# Side-chain replacements in a minibinder against a Woesebacteria HIT domain-containing protein

The target was a HIT domain-containing protein from Candidatus Woesebacteria, possibly a single domain of it. The site lay mainly on loops and a helix near its N-terminus.

Target sequence: MQECIFCKIINKEIPKKLEAETANLLAFKDINPKAPVHLLIVPKEHVQDIRYDSGVIWASMGKLAVKLAKDKKLKSFRLVHNTGEAAAVPHMHMHLLGEVAATREV

Starting minibinder, 92 residues: MKIKILETTGLLEFENDDKELKAVYNKYEEDGEIKERYKLIIIDIKTLSFKEIEVENLEEGKKKMEEYKKELGLEKAKKYLFINGEEYEIKN

Predicted complex (target, then binder):
């Protein structure tokens, strides 16, 4: 049975250096970065994706994303969220892609 | 029936855009008892699917680590020690 890798990171079974931690969120570097800065923001609660969020989790993730971008002095960034089969892990997460150009495909 | 992780350390090896290999030690509490475990974790970097292999002790873990390192083509991988929430590169 495939268990959720993000849950194992959250409960510290799997080692991962954290970029940030709040009461309800973790942030850490993507293992396969697609931008000069690529962070994942992940709620500690296992919710599959934004379709199952009342909006509260997403709002908190957005606040942390902006804070991280400011702390890292990012002049530009993209926020990406994938649902369903567009996501590799069925645990809600937001990609923060920093230092990306406008010519980057959407 | 709940596990509380008390300590986690790891030796992390990855070289390419394909696989990451982790040797992981956990000290944990289960039903009021302090326990330890060793396992190897192989992560597909692109899909994030993973395989866990429990081992009985550190020595078995080291042996299997070298075997998987060869199998996965990680002979030139960088090594990192994870301890106390930090990662430290290890030179051989």
């Amino acid at each position: 049975m495939q268990e959720c890798i993000f849950c194992k990171i959250i409960n510290k079974e799997i080692p991962k250096k954290l970029e940030a931690e709040t009461a309800n969120l973790l942030a850490f570097k993507d293992i396969n970065p697609k931008a000069p800065v690529h962070l994942l923001i992940v709620p500690k609660e296992h919710v599959q994706d934004i379709r199952y969020d009342s909006g509260v989790i997403w709002a908190s993730m957005g606040k942390l994303a902006v804070k991280l971008a400011k702390d890292k002095k990012l002049k530009s960034f993209r926020l990406v969220h994938n649902t369903g089969e567009a996501a590799a892990v069925p645990h809600m997460h937001m990609h923060l892609l920093g230092e990306v150009a406008a010519t980057r495909e959407v | 029936m709940k596990i509380k992780i008390l300590e986690t350390t790891g030796l992390l090896e990855f070289e390419n855009d394909d696989k990451e290999l982790k040797a992981v030690y956990n000290k944990y509490e289960e039903d009021g008892e302090i326990k330890e475990r060793y396992k190897l974790i192989i992560i597909d970097i692109k899909t994030l699917s993973f395989k866990e292999i429990e081992v009985e002790n550190l020595e078995e873990g080291k042996k299997k680590m070298e075997e998987y390192k060869k199998e996965l083509g990680l002979e030139k991988a960088k090594k990192y020690l994870f301890i106390n929430g930090e990662e430290y590169e290890i030179k051989n």

All structures and binding effects were computed, not measured. The starting binder laid its β-strands against target I5, K8 and E13 through K17, and also reached target I31, N32 and V89. Each candidate was made from and compared with the best design so far, the parent. Residues not marked as the target's belong to the binder.

## 1. Candidate E20->Q/I45->K/F82->Y

Swapped into the parent, E20->Q/I45->K/F82->Y was predicted to impair binding. Q20 and K45 still packed against target I31, but position 45 lost target N32. On strand 5, Y82 added contact with target K17 and a hydrogen bond to the target K16 backbone, while N26 lost its bond to the target E13 backbone. No single replacement could be blamed.

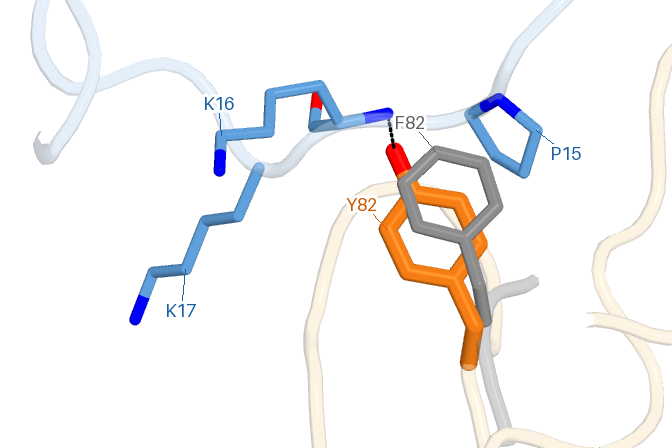
F82->Y beside target P15, K16 and K17, with the old side chain gray, the new one orange and target residues blue. Only one of the repeated predictions is pictured each time, with dashes for its possible hydrogen bonds; the text goes by what most predictions agree on, which may be fewer bonds.

## 2. Candidate V24->Y/R37->I/G85->D

With V24->Y/R37->I/G85->D in place, predicted binding fell sharply. Y24 reached target I14 as well as P15, but K22 lost target I14. I37 gave up the arginine's salt bridge to target E13, and loop residue D85 paired with target K12 while approaching the like-charged target E21. The lost pairing and new repulsion may have outweighed the gains.

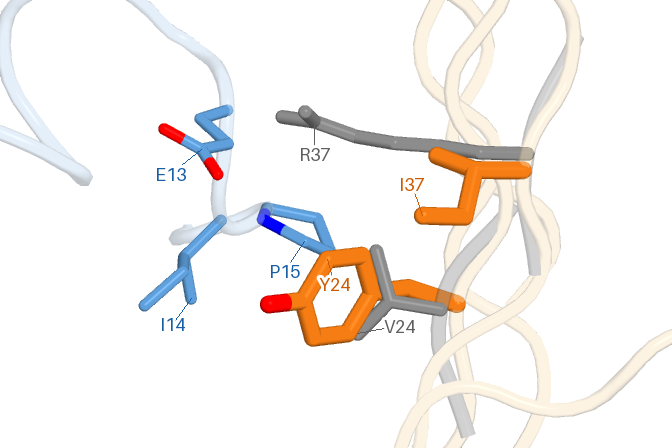
V24->Y and R37->I near target E13, I14 and P15.

## 3. Candidate E20->L/R37->H/F50->Y

Introducing E20->L/R37->H/F50->Y greatly decreased predicted affinity. In the parent, E20 touched target I31, R37 paired with target E13, and F50 lay against target E3, I5 and K8. The candidate could not be placed reliably on the target, so its contacts offered no explanation.

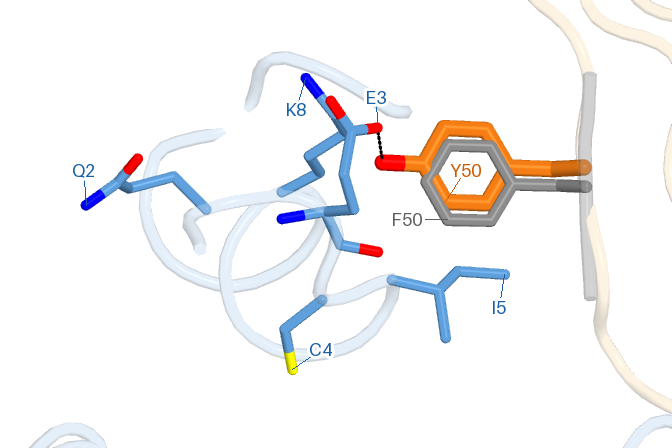
F50->Y with target Q2, E3, C4, I5 and K8.

## 4. Candidate T8->I/I45->K/L48->M

The T8->I/I45->K/L48->M variant was computed to stabilize binding and became the parent. On strand 4, L48 had touched target F6 and V89, whereas M48 spanned target I5, I31 and V89. Flexible methionine may suit this nonpolar patch, although its effect was not isolated. K45 kept target I31 but lost target N32. I8 gave up the threonine's hydrogen bond to the target K12 backbone and its contact with target P15, against which T9 and L11 now packed.

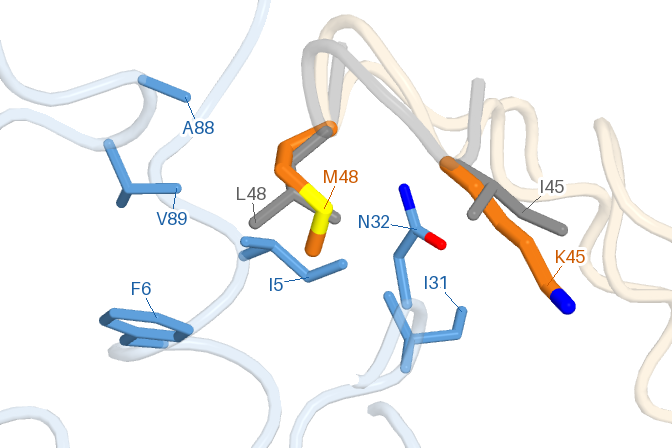
L48->M and I45->K among target I5, F6, I31, N32, A88 and V89.

## 5. Candidate T9->Y/T47->L/M48->L

In the new parent, T9->Y/T47->L/M48->L weakened modelled binding. Restoring leucine at 48 kept target V89 but lost target I5 and I31. Y9 and L11 both left target P15, although I8 and F82 reached it, and L47 only grazed target A88, as threonine had. The result was consistent with a preference for methionine at 48, but did not prove it.

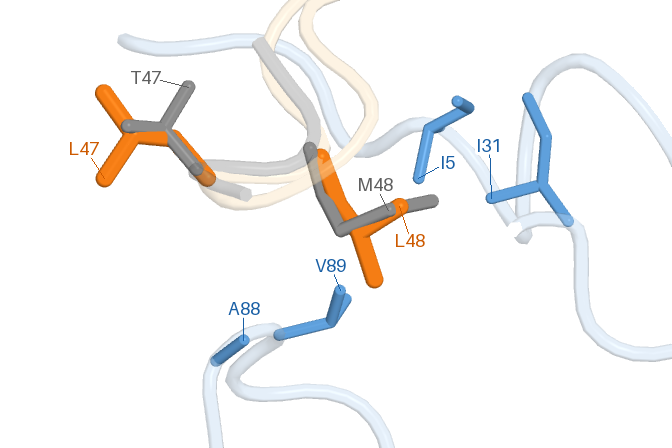
M48->L and T47->L near target I5, I31, A88 and V89.

## 6. Candidate K22->L

With K22->L in place, predicted binding dropped steeply. On strand 2, K22 had packed against target I14 and hydrogen-bonded to the target P15 backbone, and L22 did neither. E87 also lost its salt bridge to target K17. Lysine's long aliphatic stem and terminal donor were apparently worth more than relief from the like charge of nearby target K16.

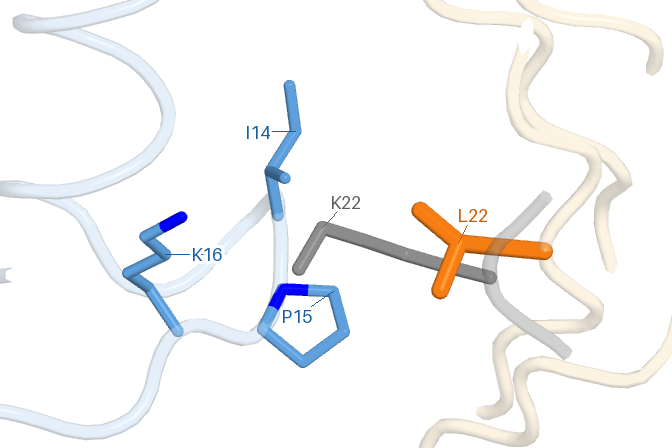
K22->L beside target I14, P15 and K16.

## 7. Candidate K22->M/S49->T/K76->E

Introducing K22->M/S49->T/K76->E decreased predicted affinity. M22 rested on target P15 but lost target I14 and the backbone hydrogen bond. T49 only brushed target Q2, and loop position 76 stayed clear of the target. Methionine resembles lysine in reach but lacks its donor, again suggesting that nonpolar packing alone was insufficient here.

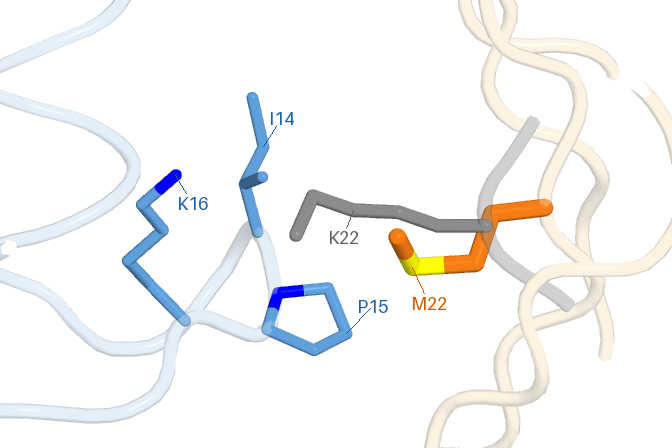
K22->M beside target I14, P15 and K16.

## 8. Candidate T9->I/E20->Y/K45->L

The T9->I/E20->Y/K45->L variant was predicted to be strongly destabilizing for binding. T9 had touched target P15, while E20 and K45 both met target I31. All were exchanged for more hydrophobic residues, but no dependable complex was obtained to show which mattered.

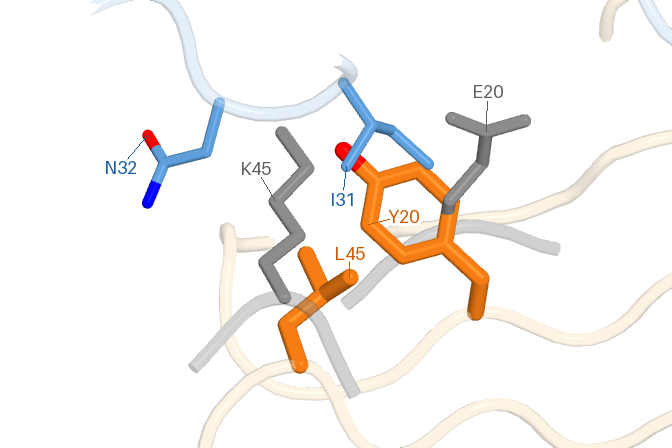
K45->L and E20->Y near target I31 and N32.

## 9. Candidate E52->Y/Y80->I/E87->R

Swapped into the parent, E52->Y/Y80->I/E87->R severely impaired predicted binding, and the binding mode became uncertain. E52 and E87 had formed salt bridges with target K8 and K17, respectively, and Y80 had packed against target K17. Removing both acids, and substituting a positive charge for one, probably suited these lysines poorly.

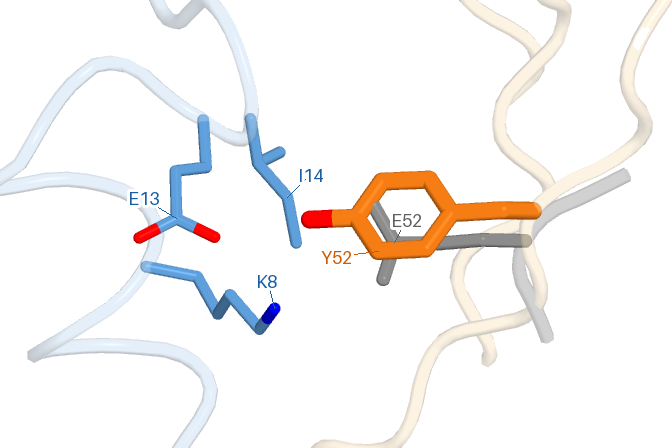
E52->Y, laid onto the parent's pose, with target K8, E13 and I14.

## 10. Candidate L11->I/V24->T/I41->H

With L11->I/V24->T/I41->H in place, modelled binding fell markedly, and no trustworthy pose emerged. L11 and V24 had covered target P15, and I41 on strand 3 had covered target I14. Polar threonine and histidine may have been poor partners for these nonpolar side chains.

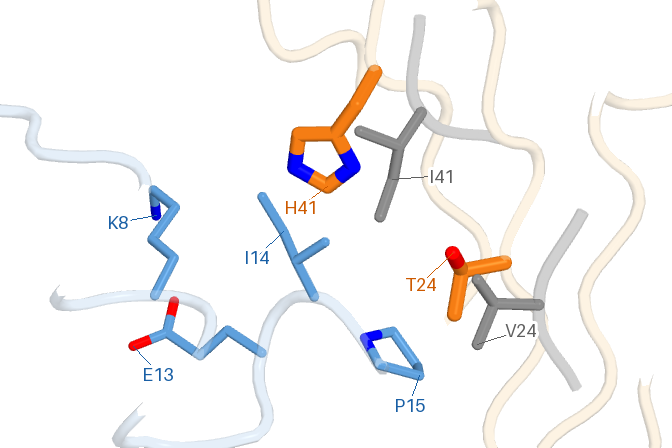
I41->H and V24->T near target K8, E13, I14 and P15.

## 11. Candidate E20->L/F50->W/E87->D

Introducing E20->L/F50->W/E87->D greatly lowered predicted affinity and left the complex poorly defined. F50 had sat among target E3, I5, K8 and I14, where tryptophan might be too bulky. However, E20 at target I31 and the E87 salt bridge to target K17 were altered too, so the cause remained open.

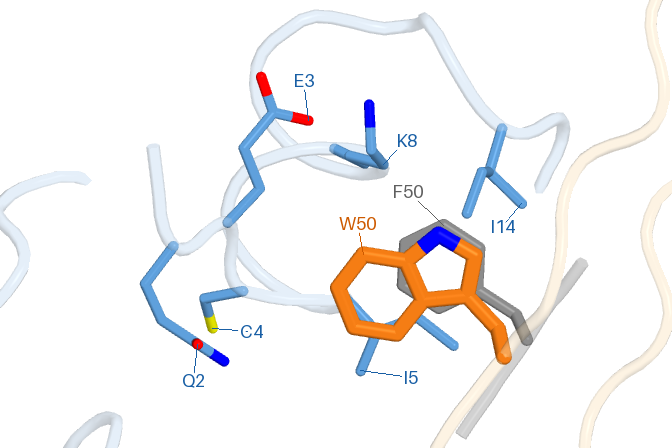
F50->W among target Q2, E3, C4, I5, K8 and I14.

## 12. Candidate E13->V/F82->H/E87->D

The E13->V/F82->H/E87->D variant was computed to destabilize binding. Binder E13 had only skimmed target P15, and V13 made no lasting contact. H82 packed against target P15 and K16 more fully than phenylalanine had, but D87 lost the salt bridge to target K17, and Y80 also left that lysine. Aspartate may have been too short to maintain the pairing.

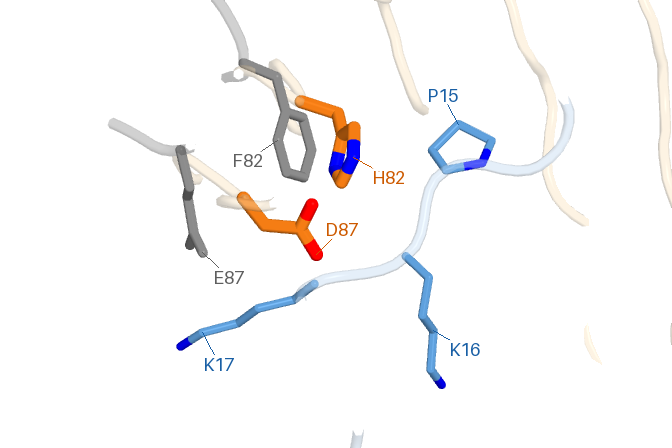
F82->H and E87->D beside target P15, K16 and K17.

## 13. Candidate E20->F

Placed in the parent, E20->F was predicted to impair binding severely. F20 still packed against target I31, but I43 lost that residue and T9 lost target P15. The ring may have displaced neighboring contacts, so a nonpolar partner did not in itself justify a large hydrophobic side chain.

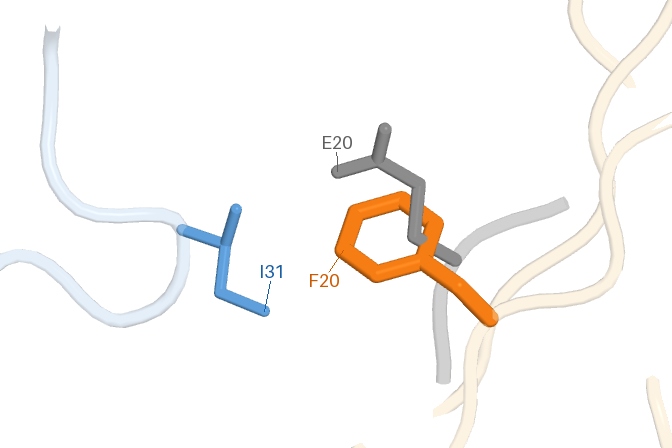
E20->F beside target I31.

## 14. Candidate I43->E

With I43->E in place, predicted binding fell steeply, and the binder no longer docked convincingly. On strand 3, I43 had packed against target I5 and I31. A carboxylate between these isoleucines would probably lose hydration without gaining a charged partner.

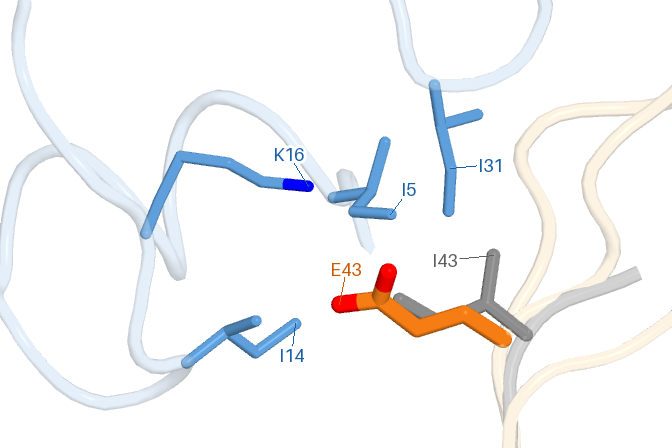
I43->E with target I5, I14, K16 and I31.

## 15. Candidate E20->Q

Introducing E20->Q increased predicted affinity, and this candidate became the parent. Strand 2 residue Q20 packed against target I31 just as glutamate had, so the contacts did not explain the gain. A neutral amide of similar size may have been easier to accommodate beside isoleucine than either a charge or an aromatic ring. The same replacement had appeared in candidate 1, where accompanying changes may have masked its benefit.

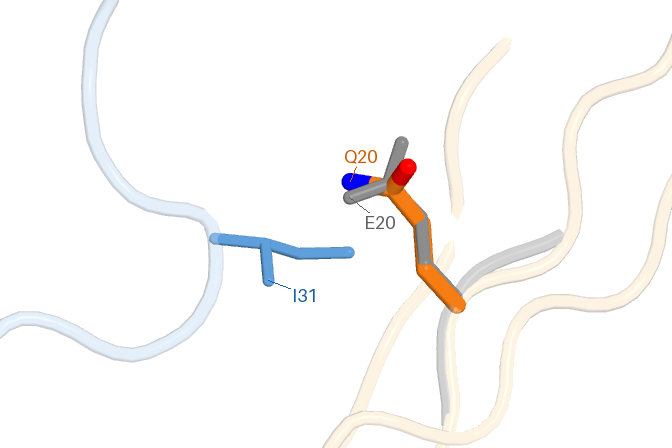
E20->Q beside target I31.

## 16. Candidate D17->E

The D17->E variant was predicted to be roughly neutral for binding and was not retained. Neither acid at this loop position made lasting contact with the target, and the charge was unchanged.

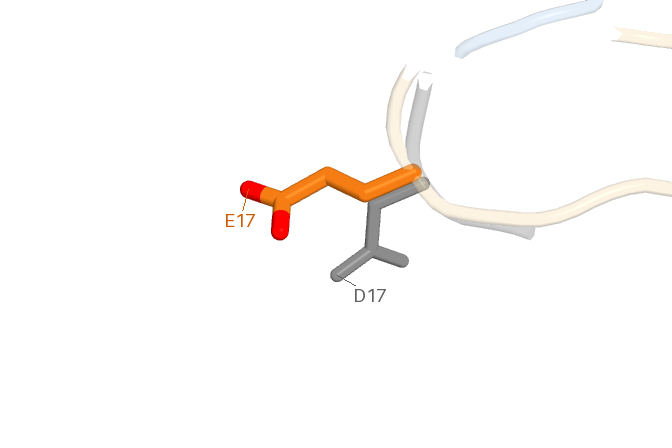
D17->E, with no target residue close enough to be drawn.

## 17. Candidate K46->N/N57->D/F82->Y

Swapped into the parent, K46->N/N57->D/F82->Y impaired predicted binding. Loop positions 46 and 57 had no steady partner before or after. F82 had packed against target K17, whereas Y82 only grazed target K16 and K17. That loosening was a plausible cause, although the loop replacements also made the binder more negative.

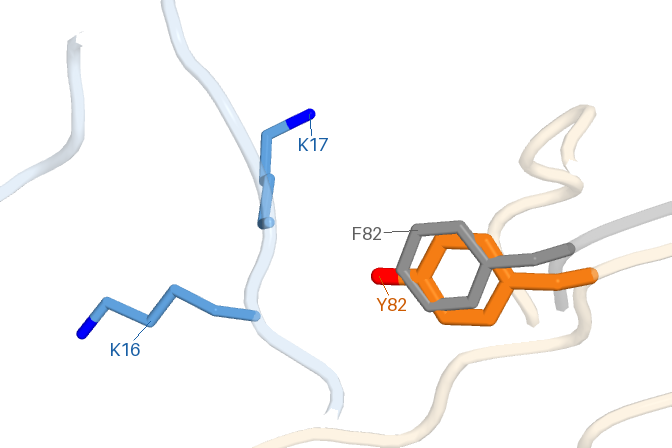
F82->Y beside target K16 and K17.

## 18. Candidate M48->I

With M48->I in place, computed binding fell sharply. I48 retained target V89 but lost target I5 and I31, as leucine had in candidate 5, and I43 also lost target I31. This isolated replacement suggested that the patch required methionine's unbranched reach as well as its hydrophobicity.

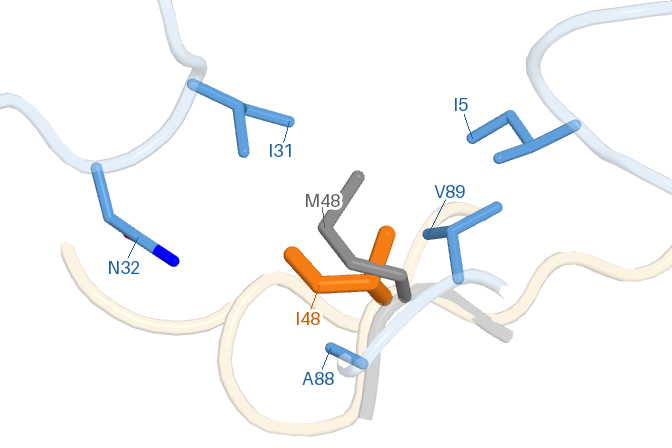
M48->I among target I5, I31, N32, A88 and V89.

## 19. Candidate G10->A/L11->K/F82->Y

Introducing G10->A/L11->K/F82->Y greatly decreased predicted affinity. On strand 1, A10 gained contact with target P15, but K11 and T9 lost it. Y82 shifted from target K17 to target P15 and K16, hydrogen-bonding to the latter's backbone, while Y80 packing and the E87 salt bridge at target K17 disappeared. The new bond evidently did not offset these losses.

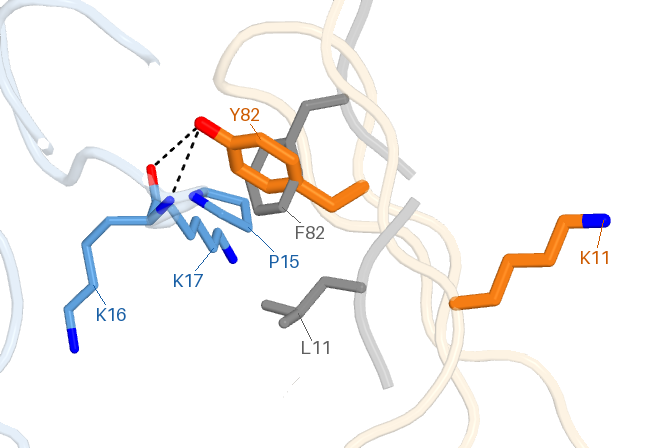
F82->Y and L11->K near target P15, K16 and K17, with the parent laid onto the new pose.

## Final design and requirements of the site

Candidate 15 was the best design overall, carrying T8->I/E20->Q/I45->K/L48->M. Its interface was modelled with confidence, and its predicted binding was far better than that of the starting design.

Final sequence: MKIKILEITGLLEFENDDKQLKAVYNKYEEDGEIKERYKLIIIDKKTMSFKEIEVENLEEGKKKMEEYKKELGLEKAKKYLFINGEEYEIKN

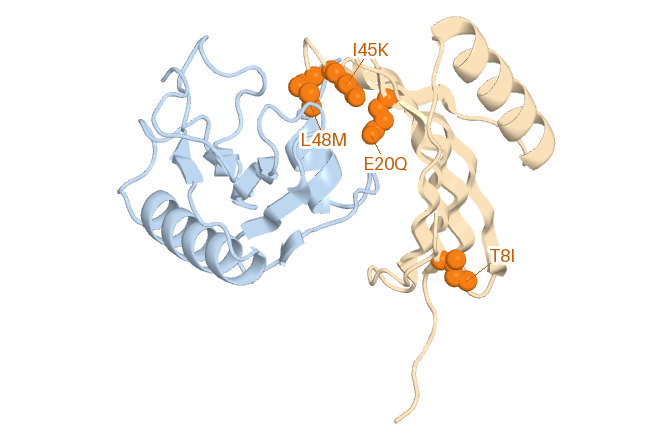
The final complex, with the target pale blue, the binder pale orange and side chains differing from the start as orange spheres.

The predictions favored a nonpolar core in which I43 covered target I5 and I31, and unbranched M48 linked both to target V89. F50 packed against target E3, I5, K8 and I14, while I41 met target I14, and T9, L11 and V24 covered target P15.

Around this core they favored long polar side chains. K22 combined packing on target I14 with a hydrogen bond to the target P15 backbone, and neutral Q20 lay against target I31. K39 and K45 bonded to the backbones of target E13 and I31, respectively. E52 and E87 paired with target K8 and K17, the latter flanked by Y80 and F82.

The clearest changes to avoid, each tested alone, were a negative charge at 43, isoleucine at 48, leucine at 22 and phenylalanine at 20. Evidence from combined replacements argued less firmly against larger rings at 50, tyrosine at 82, polar residues over target I14 and P15, and shortening or removing the acids facing the target lysines.